# Substitutions in a nanobody directed at a helix-turn-helix protein

The target was a helix-turn-helix domain-containing protein from Alcaligenes: MFTFGQRLKEERERIGLSQADFGALAGVSKVSQINYEKDVRSPDAKYLCALHENKIDTCYLLSGIRAANGPTIADELAGLSDAWEAVDWALAEAKKTLPPEKKRKAAEALYMAVKHGEGEAKPLARLMSKAA

The starting binder was a nanobody (VHH): QVQLQESGGGLVQPGGSLRLSCAASGSISDALATGWYRQAPGKQREPVAISVLGAYIKYAEPVKGRFTISRDNAQNKVYLQMNSLKPEDTAVYYCWLLLLEDLGLSWGQGTQVTVSS

Modelled complex:
């Protein structure tokens, strides 16, 4: 699971702002922004409100679940359904079978690999690796 | 865990061709899926090609008709043939492999492709 500071840094880099410029959105110094991103200190509600007013996804910062720019449950289901169909179709063409639970896990793994290539999964995997 | 090493990148003129090779340290005969990603400086990574069991093959729209993914199970290699190259294809190209047995995902270190006059 990504920490708050890791998600904060990710969002800042995604929109292309320096730590000084991003901190200025919420009226904090570069040093304060650095400390928040390193999880040295937690920001207060005033900081979060200022980020929200500047259209930063504070739901993602707080929960790890993207509100506006992340996949919805419907997007996740559609993506997993596509991966399942690809596995099923490929198995049929290759004249192979898998036990049902292995097929499901294969579809899940394929979905995650595809997300990795769309720029969503690799940043998440990289941040999770650092948290370990 | 299988290790992957890309090769075949380099500098090429627009309209030229390159063949990228991805050597696996172990058998790829039981690979569920293989594919290629690319990342240009300052841009998000994007998918290029995916092959599921060698039967389900999908290409990103910008490369359809120009790029071909393939593999050689005997040599444990995955290939990306890139024809009619454009400056927009300039990027670091990464291969990846998803094994069926343990569902382990492996990806390589990348190879630079530069398309420039």
């Amino acid at each position: 699971m990504f920490t708050f500071g890791q998600r904060l840094k990710e969002e800042r880099e995604r929109i292309g702002l320096s730590q000084a410029d991003f901190g200025a959105l919420a009226g904090v110094s570069k040093v304060s922004q650095i400390n928040y991103e390193k999880d040295v200190r937690s920001p207060d509600a005033k900081y979060l409100c200022a980020l929200h007013e500047n259209k930063i996804d504070t739901c993602y910062l707080l929960s790890g679940i993207r509100a506006a720019n992340g996949p919805t449950i419907a997007d996740e289901l559609a993506g997993l359904s596509d991966a399942w169909e690809a596995v099923d179709w490929a198995l049929a063409e290759a004249k192979k079978t898998l036990p049902p639970e292995k097929k499901r896990k294969a579809a899940e793994a394929l979905y995650m690999a595809v997300k990795h290539g769309e720029g969503e999964a690799k940043p998440l995997a990289r941040l999770m690796s650092k948290a370990a | 865990q299988v290790q992957l090493q890309e090769s075949g990148g380099g500098l090429v003129q627009p309209g030229g061709s390159l063949r990228l090779s991805c050597a696996a340290s172990g058998s790829i005969s039981d690979a569920l899926a293989t594919g290629w990603y690319r990342q240009a400086p300052g841009k998000q990574r994007e998918p290029v090609a995916i092959s599921v069991l060698g039967a389900y093959i999908k290409y990103a729209e910008p490369v359809k008709g120009r790029f071909t993914i393939s593999r050689d199970n005997a040599q444990n290699k995955v290939y990306l043939q890139m024809n009619s190259l454009k400056p927009e294809d300039t990027a670091v190209y990464y291969c990846w492999l998803l094994l069926l047995e343990d569902l382990g995902l492996s990806w390589g270190q990348g190879t630079q492709v530069t398309v420039s006059s």

Residues are numbered sequentially along each chain, not by an antibody scheme. All structures and binding outcomes were computed rather than measured.

The site was largely helical. Target alanines A86, A90, A106, A109 and A113 formed a nonpolar surface with W89 and L110, alongside the charged E93, K102 and K105. The nanobody's CDR2 lay near target A90, CDR1 reached A106, and CDR3 followed the helix from K102 to A113, while the framework met target H116 to E118.

## L53R

The L53R variant, modelled with the target, was seemingly a weaker binder than the starting design. In CDR2, L53 had rested against target A90 and L91, which offer a charged arginine little. That mismatch is only an inference, because the variant could not be placed reliably.

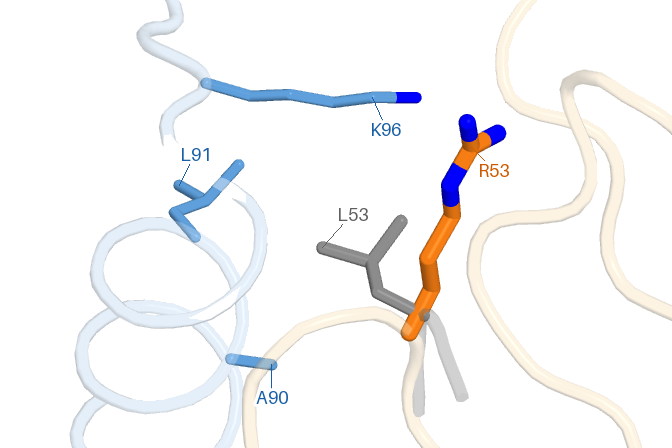
L53R laid onto the earlier pose, with the old side chain gray, the new one orange and target A90, L91 and K96 blue. These views use one predicted model apiece and draw its polar contacts as dashes; the discussion ignores those that don't recur across predictions.

## A55V

The A55V variant was predicted to associate more readily than the starting design. Alanine at this CDR2 position had touched only target E93, whereas valine also reached W89 and A90. Its added methyl groups plausibly buried more of the nonpolar helix face. This design became the running best.

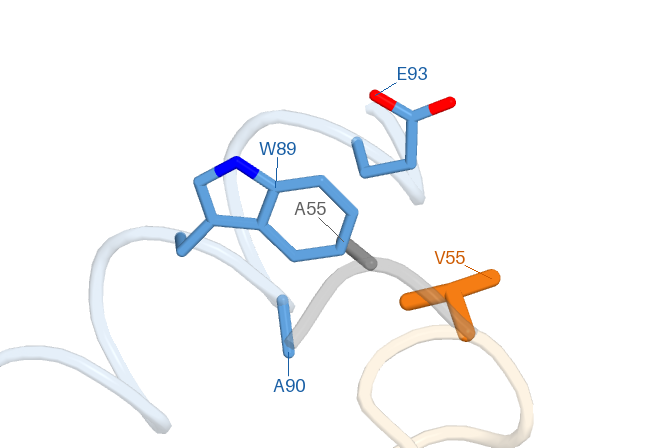
A55V beside target W89, A90 and E93.

## L32F, L53V, L100Q and L103T

With L32F, L53V, L100Q and L103T together, binding was expected to be far weaker than the running best's. Binder L32 had met target A106, L53 had met A90 and L91, L100 had met target L98, and L103 had met K105 and A106. No dependable pose emerged. Reshaping hydrophobic contacts in every CDR may have spoiled the fit, but no single substitution could be blamed.

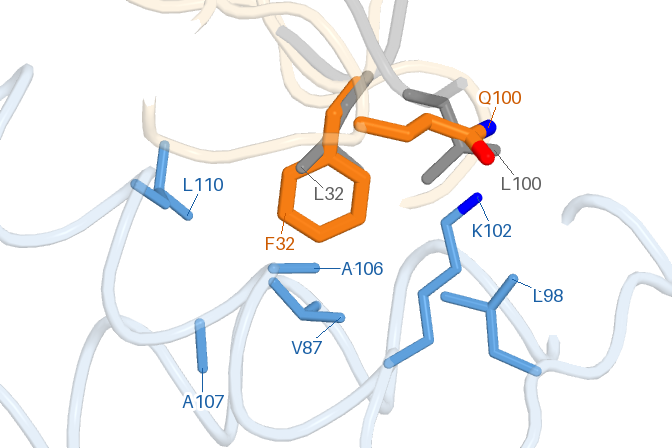
L32F and L100Q laid onto the earlier pose, near target L98, K102 and A106.

## L32M, L100F, L103K and L105T

Predicted binding fell sharply with L32M, L100F, L103K and L105T. These leucines had covered target L98, K105, A106 and A113, and the variant's placement was uncertain. A lysine near target K105 could have been repelled, although its effect was not separable from the others.

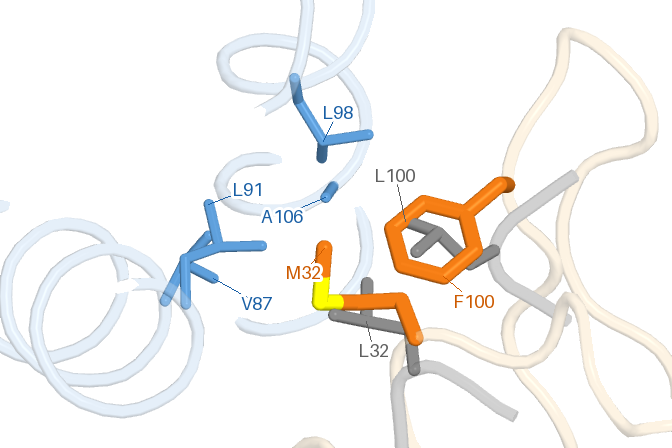
L32M and L100F with target V87, L91, L98 and A106.

## A33V

The modelled A33V variant appeared to be a much weaker binder. In CDR1, A33 had only grazed target L110, and valine gave no trustworthy pose. So slight a contact did not explain the loss; perhaps the position lacked room for a branched side chain.

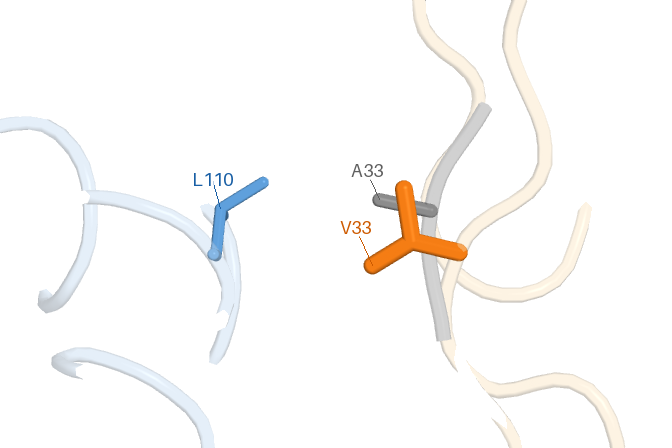
A33V next to target L110.

## I50V

The I50V variant was computed to associate more readily than the running best. In CDR2, I50 had brushed target L110 and V114, while valine settled against L127 and M128. Binder P47 also gained target L127, and binder Y56 contacted target M128 and hydrogen-bonded to its backbone. The smaller side chain apparently let the target's C-terminal segment approach. I50V was carried forward with A55V.

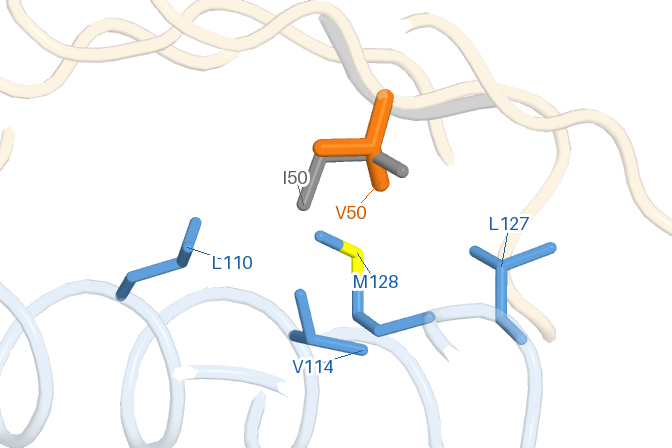
I50V among target L110, V114, L127 and M128.

## V55A

For the V55A reversion, binding was expected to be weaker than the running best's. Alanine kept target E93 but gave up W89 and A90. Binder P47 and V50 also lost their contacts with the target's C-terminal segment, suggesting that V55 helped seat the wider interface.

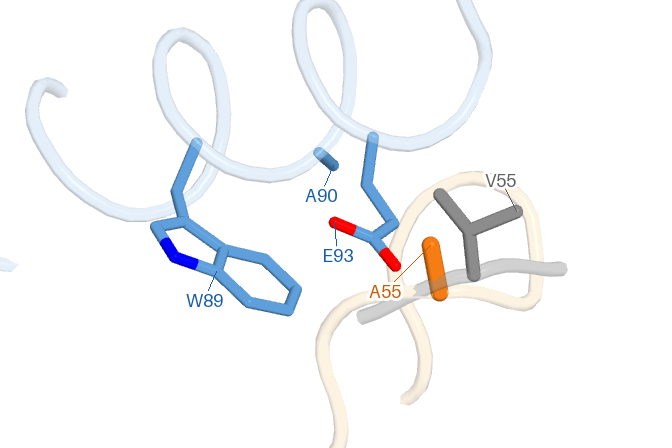
V55A facing target W89, A90 and E93.

## Y59D

Predicted binding went down with Y59D. In CDR2, Y59 had lightly touched target L127, and aspartate made no lasting contact. Target M128 lost its packing with binder V50 and its backbone hydrogen bond with binder Y56. A larger, uncharged residue at position 59 may have supported these neighbours.

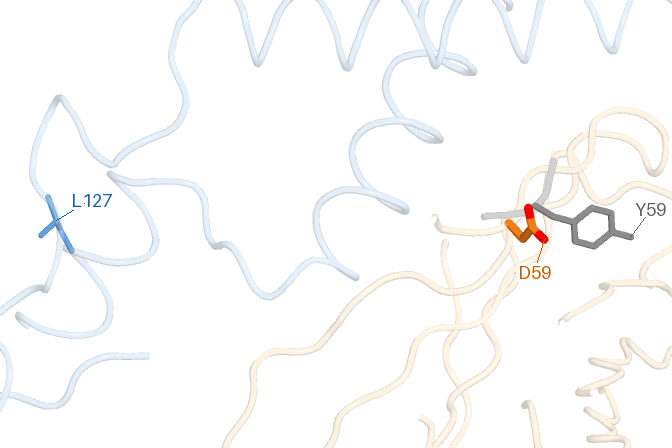
Y59D near target L127.

## Y56V

In the modelled complex, Y56V seemed to make a weaker binder. The CDR2 tyrosine had spanned target A86, W89 and M128, whereas valine reached only W89 and A90 and lacked the hydrogen bond to M128. Binder Y37 and K58 gained contacts, but P47 and V50 lost target L127. Bridging the two target segments probably required a large side chain.

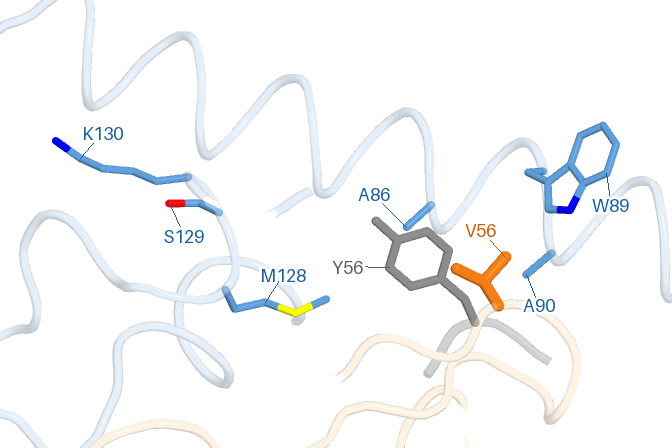
Y56V with target A86, W89, A90 and M128.

## V55I

The V55I variant was predicted to associate less readily than the running best. Isoleucine kept valine's contacts and added target A94, and binder W107 gained target A113. However, binder P47 and V50 parted from the target's C-terminal segment, as they had with V55A. Valine thus appeared to be the size that suited both patches at once.

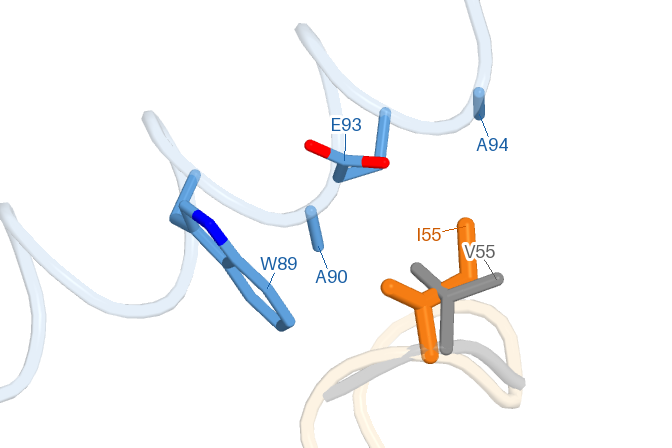
V55I alongside target W89, A90, E93 and A94.

## V52L, V55L, Y59F and W96R

For V52L, V55L, Y59F and W96R combined, expected binding was far weaker than the running best's, and the pose was unresolved. Both binder valines had sat against target A90, Y59 had skimmed target L127, and W96 had covered target A113. Crowding in CDR2 or a buried arginine could each have contributed, but neither was isolated.

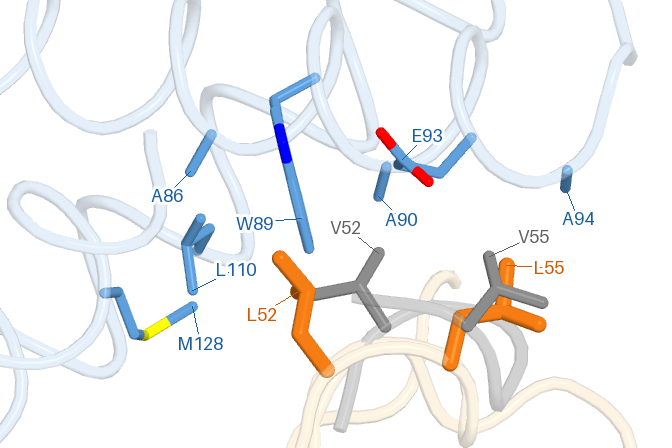
V52L and V55L near target W89, A90, E93 and L110.

## Y56W, Y59M, L98I and L99D

Predicted binding went up with Y56W, Y59M, L98I and L99D. Binder W56 still bridged target A86, W89 and M128, though without tyrosine's hydrogen bond, and M59 remained at the edge of target L127. In CDR3, I98 retained target A109 and L110, while position 99 made no persistent contact before or after.

Elsewhere, binder R45, L53 and W96 gained target G117, K96 and L110, respectively, while binder V50 lost target M128 and binder L100 lost target L98. The gain could not be assigned to one substitution, and all four entered the running best.

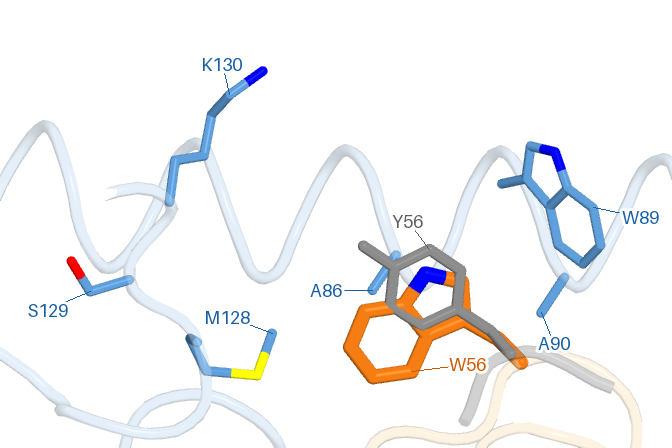
Y56W beside target A86, W89 and M128.

## L103D

The L103D variant was seemingly a weaker binder when modelled. In CDR3, L103 had lain along target K102, K105 and A106; aspartate kept only K105, and binder L53 lost target K96. Although lysines might seem to invite an acid, no salt bridge appeared at this position. Their hydrocarbon stems were probably better served by leucine.

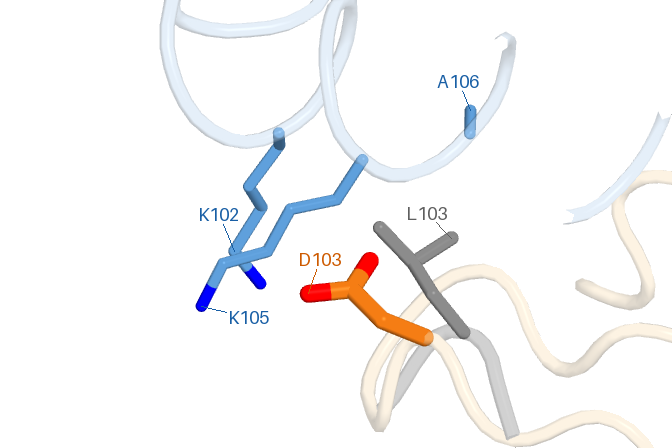
L103D with target K102, K105 and A106.

## K58R

The K58R variant was computed to associate about as readily as the running best. In CDR2, K58 had touched target L127 and hydrogen-bonded to the backbones of L127 and S129. Arginine preserved only the packing, which suggested that those bonds added little net benefit. Lysine was retained.

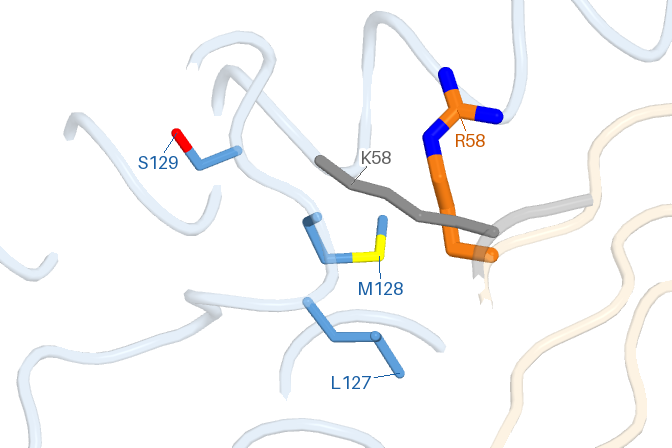
K58R near target L127, M128 and S129.

## W96L

For W96L, binding was expected to be far weaker than the running best's. The CDR3 tryptophan had covered target L110 and A113, but leucine made no stable contact and the pose shifted. Binder Y37 moved from target H116 to A113 and V114, and binder R45 lost its hydrogen bond to the H116 backbone. The broad indole ring likely helped set the nanobody's orientation.

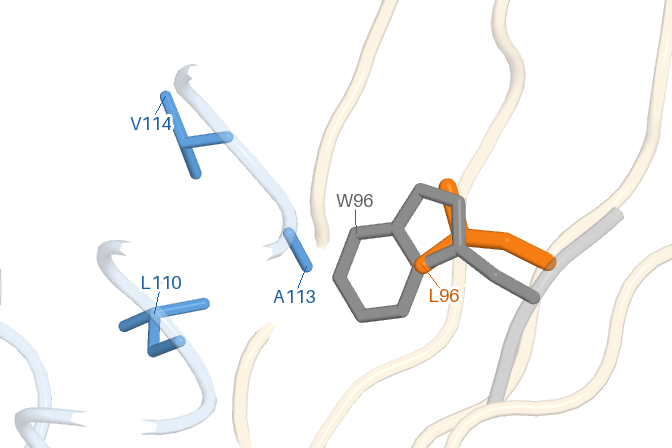
W96L facing target L110, A113 and V114.

## L105F

Predicted binding declined with L105F. Like leucine, phenylalanine at this CDR3 position contacted target A113, and binder I98 and L100 gained contacts. Yet binder Y37 lost its hydrogen bond to target H116, and P47 and V50 lost target L127. The ring may have been accommodated at the expense of the adjoining interface.

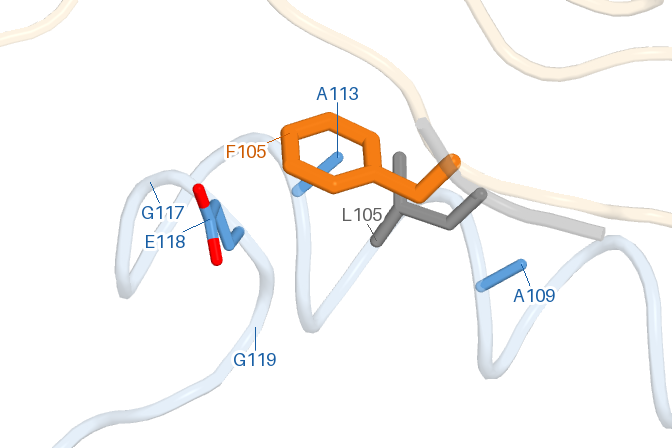
L105F with target A109, A113 and G117 to G119.

## L32Q

The modelled L32Q variant appeared to bind more weakly. In CDR1, L32 had rested on target A106, whose methyl group offers an amide no hydrogen-bonding partner, and glutamine held no contact. Binder R45 gained target G119, but P47, V50 and W56 lost contacts with target L127 or M128, so the leucine may have steadied the whole pose.

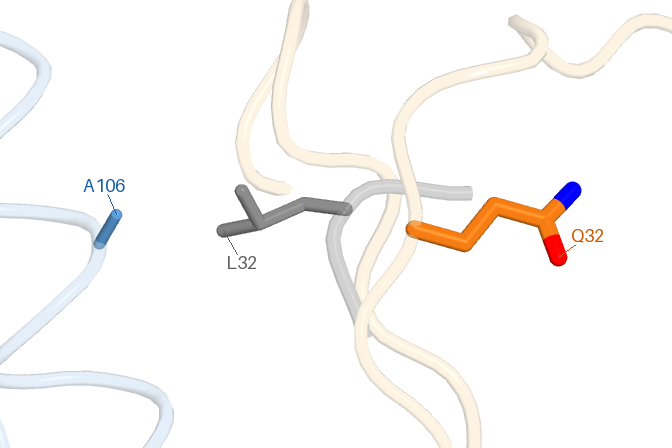
L32Q next to target A106.

## L105Y

The L105Y variant was predicted to associate less readily than the running best. Tyrosine still met target A113, but the pose moved. As with phenylalanine, binder Y37 lost its hydrogen bond to target H116, and P47 and V50 lost target L127. The shared pattern implicated aromatic bulk more than the hydroxyl group.

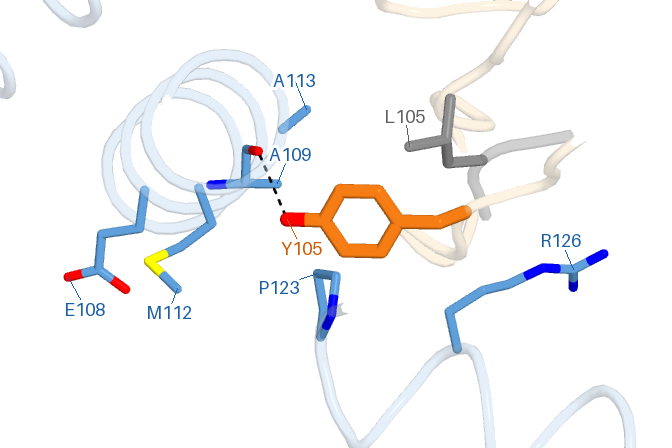
L105Y among target A109, M112, A113 and R126.

## The resulting design

The best design overall carried I50V, A55V, Y56W, Y59M, L98I and L99D: QVQLQESGGGLVQPGGSLRLSCAASGSISDALATGWYRQAPGKQREPVAVSVLGVWIKMAEPVKGRFTISRDNAQNKVYLQMNSLKPEDTAVYYCWLIDLEDLGLSWGQGTQVTVSS

It was predicted to bind far better than the starting design, although its modelled interface was only moderately certain.

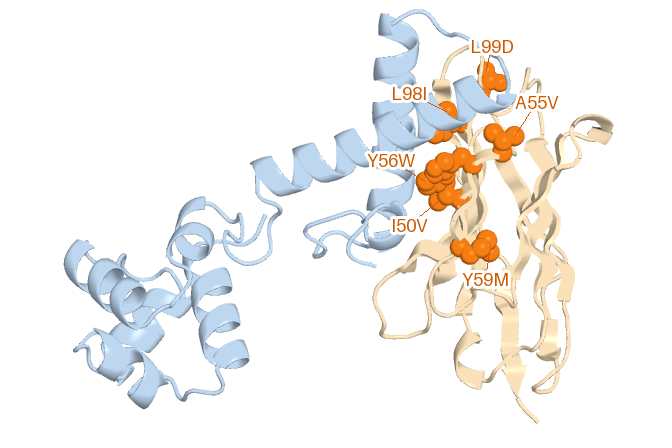
The final complex, with the target pale blue, the binder pale orange and side chains that differ from the start as orange spheres.

## What the target wants from a binder

The predictions favored closely fitted hydrophobic side chains over the target's alanine-rich helices. Along target K102 to A113, this meant tryptophan at binder position 96, leucines at 32, 103 and 105, and an aliphatic residue at 98. Around target A90, it meant leucine at binder position 53, valine at 55 and a large aromatic at 56 that also reached target M128. Valine at binder position 50 brought in target L127, and the framework hydrogen-bonded to target H116. Binder position 58 accepted lysine or arginine.

The predictions disfavored the charged or polar replacements tried at binder positions 32, 53, 59 and 103, extra bulk at 33 and 105, anything tried other than valine at 55, and smaller residues at 56 and 96. Above all, they favored keeping the whole interface seated: new contacts elsewhere repeatedly failed to compensate when binder P47 and V50 let go of target L127.